Reading an antibody interface on a CENP-V/GFA domain protein

A tyrosine sits on a strand of the target, a CENP-V/GFA domain-containing protein from Aulographales, offering a ring to pack against and a hydroxyl for hydrogen bonds. Our antibody Fv is modelled against it and the nearby loops. All structures and changes in binding here are computed, and none is measured.

The target: MSEQKHEPVLPAEDPDAPKYTYTGNCHCAANVFTADFTSGPNEGAQATCCNCSICSKNGDHFVYTKDANVTFLKGGIDNGLTKYEFGPKRIAHYFCPTCGTSMCARSVDPTFFPGMTALNVRAFKDIDMQAVALRQVNGKAHGDPYPH

The starting design: VH: QVQLQQSDAELVKPGASVKISCKASGYDFTEGFIHWAKQKPEQGLEWIGYINPLNGYTKYNEKFKGKATLTADKSSSTAYMQLNSLTSEDSAVYFCKRGGPRHWGQGTTLTVSS VL: DIQMTQSPASLSVSVGETVTITCRASENIYNNLAWYQQKQGKSPQLLVYATSKLVDGVPSRFSGSGSGTQYSLKINSLQSEDFGSYYCQHRLNGRLTFGGGTRLEIK

HC and LC mark the binder's heavy and light chains, each numbered sequentially. Unmarked residues, such as that tyrosine, Tyr20, are the target's. Each variant is built on and compared with the incumbent, the best design so far.

In CDR-H3, HC Pro101 rests on Pro18 and Tyr20, while LC Lys53 pairs with Asp36 and LC Gly94 grazes Asn42. Do HC Pro101Asp, LC Lys53Arg and LC Gly94Ser bring a gain in affinity? No, predicted affinity falls. The aspartate and serine make hydrogen bonds, but position 101 leaves Pro18, and the arginine sits near the like-charged Lys19. Lost packing and repulsion may outweigh the gains.

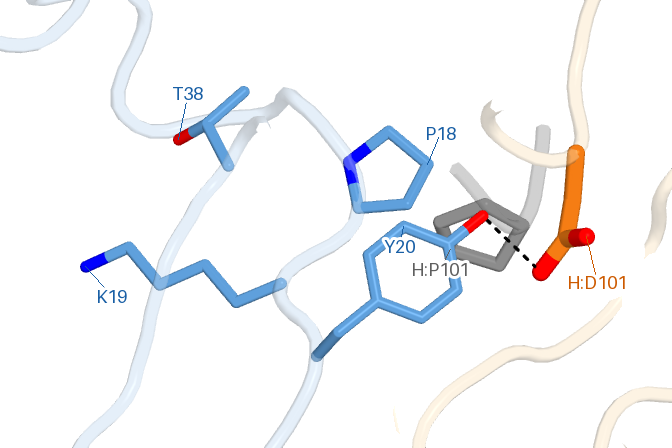
HC Pro101Asp beside Pro18 and Tyr20, with the old side chain gray, the new one orange and target residues blue. In every panel, a dashed line is a polar contact in that particular model; the discussion ignores those that don't recur across predictions.

HC Phe33, in CDR-H1, covers Asn42 through Gly44 and Ala131; framework LC Tyr49 lies on Pro18 and Lys19. Should you expect HC Phe33Met with LC Tyr49Lys to leave binding intact or change it? The prediction is a change for the worse. The pose shifts, and the methionine loses Gly44, Ala131 and a backbone bond to Glu43. Flexible chains probably substitute poorly for these flat rings.

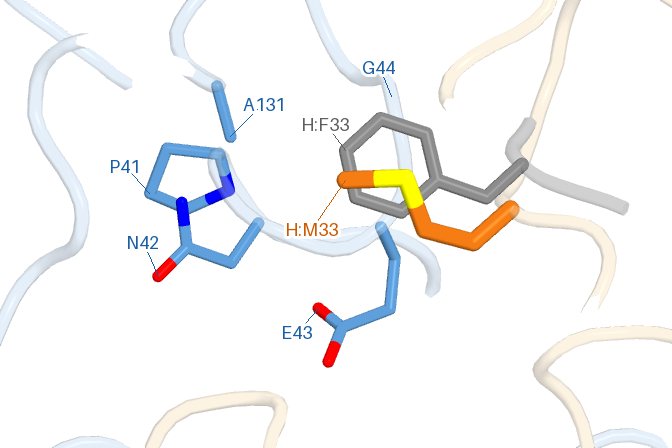
HC Phe33Met near Asn42, Glu43, Gly44 and Ala131.

At the same two positions, is binding better after HC Phe33Tyr and LC Tyr49Glu, or not? It is predicted to be far worse, and no reliable pose emerges. The added hydroxyl might crowd the loop, or the charge might suit Pro18 poorly, but no contacts are available to decide.

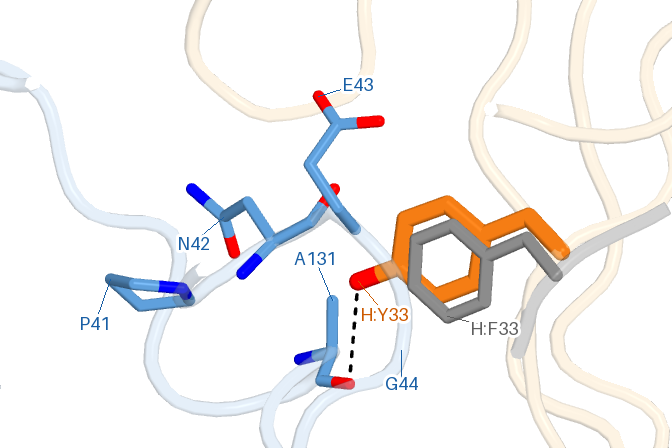
HC Phe33Tyr near Asn42, Glu43, Gly44 and Ala131.

In CDR-H2, HC Tyr57 hydrogen-bonds to Asp128 and packs against helical Gln130 and Ala131. HC Asn52 brushes Ala131 and Ala133, and LC Leu96 brushes Tyr20. Would you keep or drop a variant with HC Asn52Phe, HC Tyr57Thr and LC Leu96Thr? Drop it; predicted binding suffers badly. Its placement is uncertain, though threonine is plausibly too short to do the tyrosine's work.

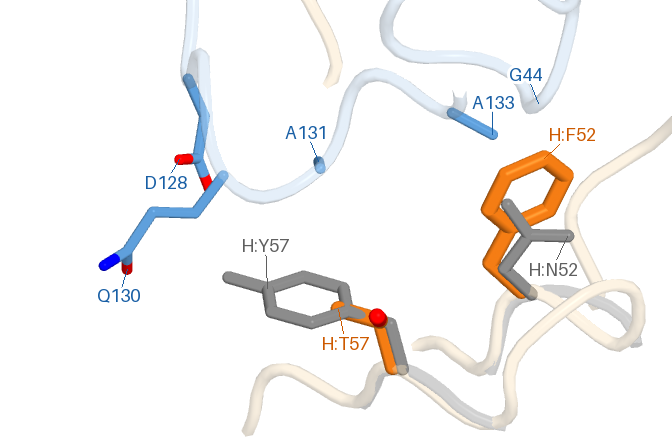
HC Tyr57Thr and HC Asn52Phe laid onto the incumbent's pose, near Asp128, Gln130 and Ala131.

LC Leu92, in CDR-L3, leans on Asp126, while LC Ala50 and LC Gly94 skim Thr21 and Asn42 respectively. True or false: with LC Ala50Val, LC Leu92Ala and LC Gly94Pro, the binder falls short of the incumbent. True, it is predicted to bind less well. Valine reaches Tyr20 and proline meets Asn42, but alanine leaves Asp126, and bonds to Ile127 and Asp128 disappear. Loosening that loop may be the cost.

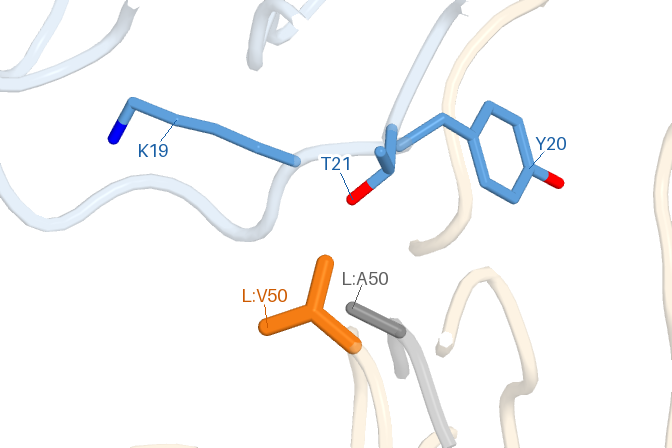
LC Ala50Val beside Lys19, Tyr20 and Thr21.

HC Leu54 touches Gln46, and HC Lys59 forms a salt bridge with Asp128. LC Arg91 forms one with Glu43 while lying along Tyr20 through Tyr22. Is binding lower or higher after HC Leu54His, HC Lys59Tyr and LC Arg91Ile? Lower, in the model. Histidine adds contact with Ala133, but both bridges vanish, suggesting that these acidic residues favor positive partners.

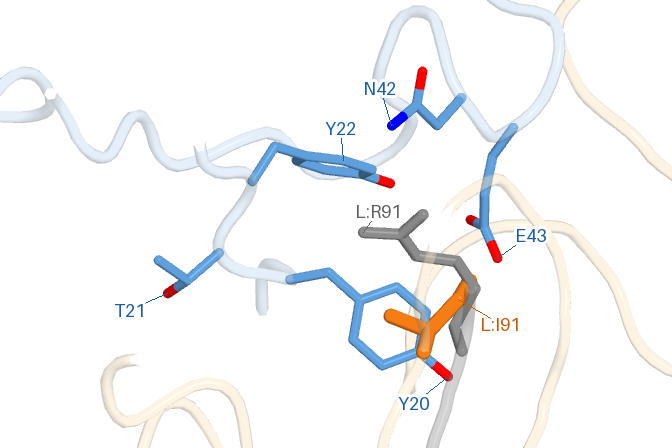
LC Arg91Ile among Tyr20, Thr21, Tyr22 and Glu43.

HC Gly32 just reaches Glu43 and Gly44, HC Phe33 covers that loop, and HC Tyr57 holds Asp128. Do HC Gly32Asp, HC Phe33Leu and HC Tyr57His raise affinity? No, predicted affinity drops sharply, with no dependable pose. Replacing two well-placed rings while bringing an acid near Glu43 offers several possible causes.

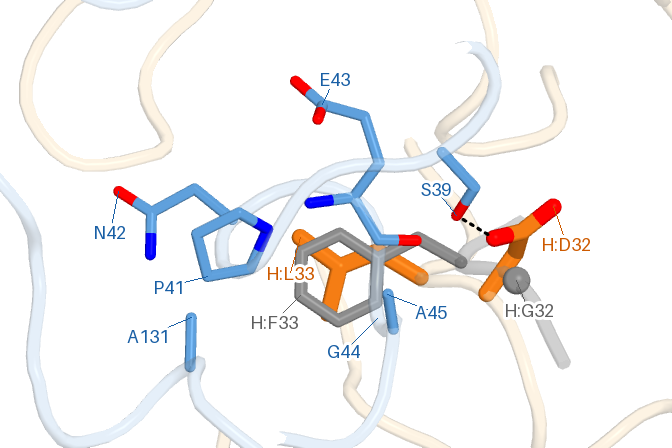
HC Phe33Leu and HC Gly32Asp near Asn42, Glu43 and Gly44.

LC Asn32, in CDR-L1, hydrogen-bonds to the Thr21 backbone, HC Lys59 pairs with Asp128, and HC Pro101 sits on Pro18 and Tyr20. Will HC Lys59His, HC Pro101Ile and LC Asn32Leu preserve binding or alter it? They are predicted to weaken it greatly. Leucine packs on Thr21 and Asp126 without the hydrogen bond, while histidine and isoleucine hardly engage. The losses at several sites probably add up.

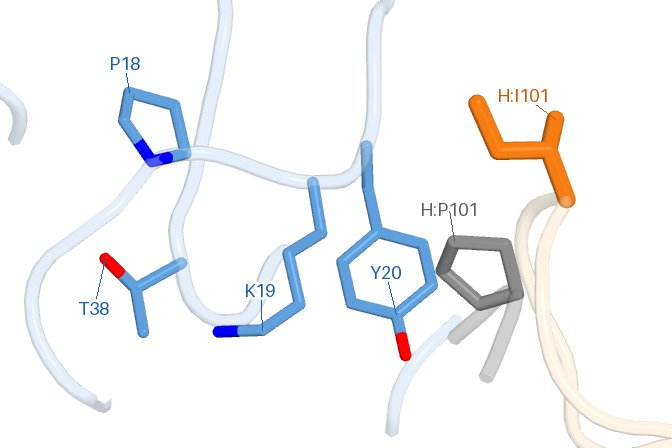
HC Pro101Ile near Pro18, Lys19 and Tyr20.

HC Glu31 only skims Ser39 and Gly44, HC Leu54 touches Gln46, and HC Gly100 skims Tyr20, Thr38 and Glu43. Is binding better after HC Glu31Phe, HC Leu54Phe and HC Gly100Ala? Better, yes, by prediction, and this becomes the incumbent. HC Phe31 packs on Pro11, Ala45 and Gln46, HC Phe54 spans Gln46, Ala133 and Arg135, and the alanine meets Thr38. Covering underused surface likely helps, though the credit cannot be divided.

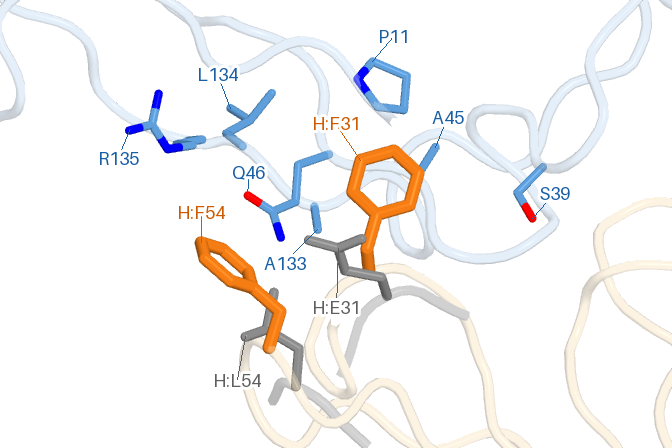
HC Glu31Phe and HC Leu54Phe near Pro11, Ala45, Gln46, Ala133 and Arg135.

HC Tyr50 lightly touches Ala131, and HC Asn52 lightly touches Gly44 and Ala133. Would you keep a variant with HC Tyr50Leu and HC Asn52Asp? Drop it; modelled binding suffers heavily. Leucine finds no lasting partner, aspartate only grazes Ala133, and HC Phe31 leaves Ala45. Such small contact changes do not explain so large a loss.

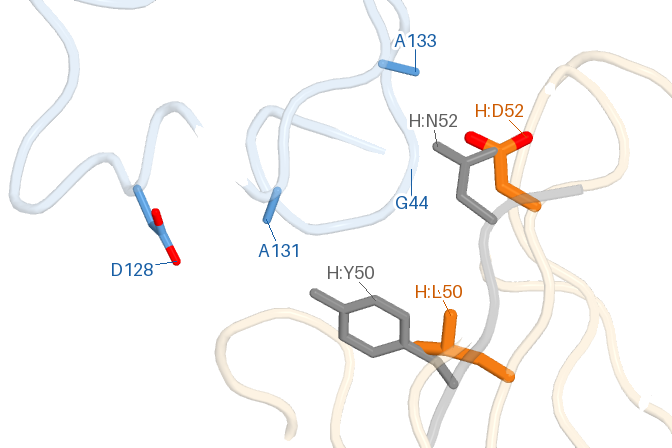
HC Asn52Asp and HC Tyr50Leu near Gly44, Ala131 and Ala133.

HC Gly32 now shares a backbone bond with Gly44, HC Asn55 grazes Ala133, and LC Arg91 still engages Tyr20 and Glu43. True or false: HC Gly32Leu, HC Asn55Ala and LC Arg91Gly leave the binder behind the incumbent. True, predicted binding is weaker. The backbone bond and salt bridge go, and none of the new residues packs firmly. Removing arginine probably leaves a gap and an unpaired acid.

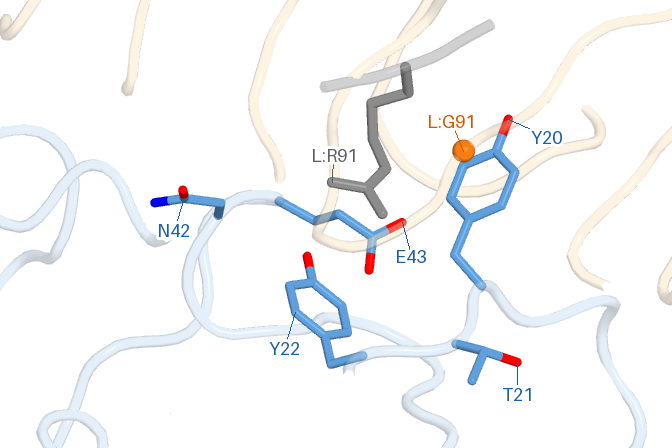
LC Arg91Gly beside Tyr20 and Glu43.

HC Gly32 has its bond to Gly44, and HC Pro101 its seat on Pro18 and Tyr20. Is binding lower or higher after HC Gly32His and HC Pro101Tyr? Higher, the model predicts, and both are carried forward. Histidine trades the bond for packing on Ser39, and HC Phe31 gains backbone bonds to Ser39 and Ala45. Tyrosine holds both Pro18 and Tyr20, as aspartate and isoleucine did not, so a ring may suit this pair of rings.

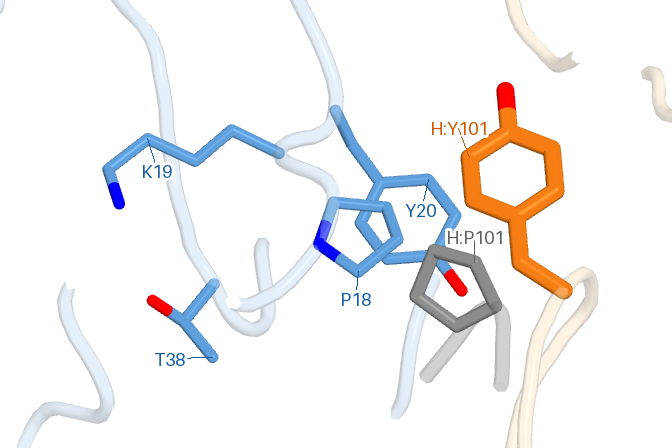
HC Pro101Tyr against Pro18 and Tyr20.

HC Phe31 now covers Val9 through Pro11, Ala45 and Gln46. HC Asn52 skims Gly44, Ala131 and Ala133, and LC Arg91 holds Tyr20 and Glu43. Do HC Phe31Ser, HC Asn52Tyr and LC Arg91Gly improve affinity? No, predicted affinity plunges. The tyrosine packs where asparagine skimmed, but the pose shifts and serine and glycine make only faint contact. Losing the hydrophobic cover and the salt bridge likely dominates.

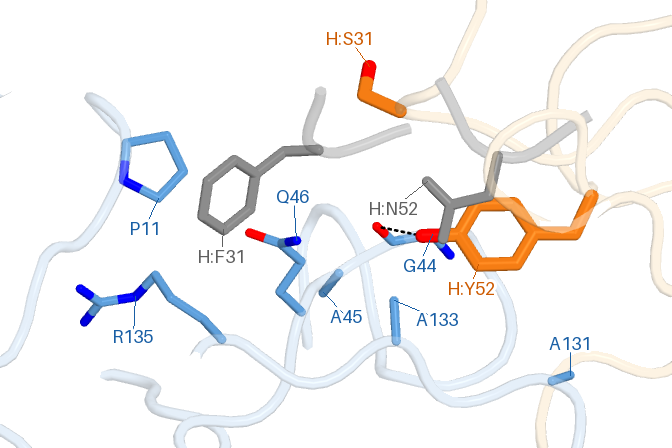
HC Phe31Ser and HC Asn52Tyr near Pro11, Gly44, Gln46 and Ala131.

HC Gly99 just reaches Tyr20, while HC Arg102 and LC Asn32 now lack stable partners. Should HC Gly99Asn, HC Arg102Gly and LC Asn32Gln leave binding intact or change it? They are predicted to change it for the better, and all are kept. HC Asn99 packs on Glu43 and hydrogen-bonds to its backbone, while the other two make slight contact. HC Tyr50 also gains Asp128 and Ala131. These additions plausibly outweigh the loss of HC Phe31's hold on Ala45.

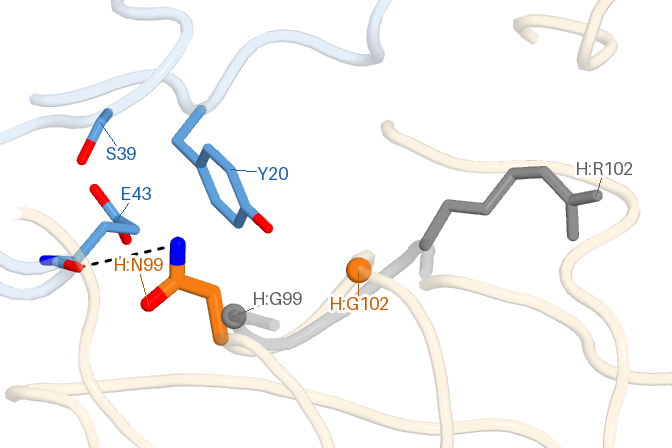
HC Gly99Asn and HC Arg102Gly near Tyr20, Ser39 and Glu43.

This is the best design overall, with a confidently modelled interface and far stronger predicted binding than the start. It carries HC Glu31Phe, Gly32His, Leu54Phe, Gly99Asn, Gly100Ala, Pro101Tyr and Arg102Gly, plus LC Asn32Gln.

Its sequence: VH: QVQLQQSDAELVKPGASVKISCKASGYDFTFHFIHWAKQKPEQGLEWIGYINPFNGYTKYNEKFKGKATLTADKSSSTAYMQLNSLTSEDSAVYFCKRNAYGHWGQGTTLTVSS VL: DIQMTQSPASLSVSVGETVTITCRASENIYNQLAWYQQKQGKSPQLLVYATSKLVDGVPSRFSGSGSGTQYSLKINSLQSEDFGSYYCQHRLNGRLTFGGGTRLEIK

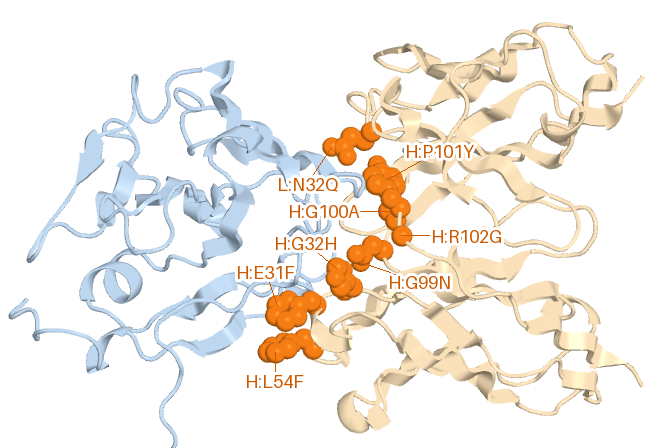
The final complex, with the target pale blue, the binder pale orange and side chains that differ from the start as orange spheres.

What does this target want? Replacements came in groups, so each preference is an inference. The predictions favor aromatic cover: HC Phe31 over Val9, Pro11 and Gln46, HC Phe33 over Asn42 through Gly44, HC Phe54 on Gln46 and Ala133, and HC Tyr101 with LC Tyr49 around Pro18. They also favor partners for the acids: LC Arg91 and HC Asn99 at Glu43, and HC Lys59, HC Tyr50 and HC Tyr57 at Asp128, with LC Leu92 against Asp126.

They disfavor removing those salt bridges or exchanging those rings for smaller or charged side chains. Adding a ring is no general remedy, since every variant that replaced HC Asn52, whether with an aromatic or an acid, is predicted to bind far worse.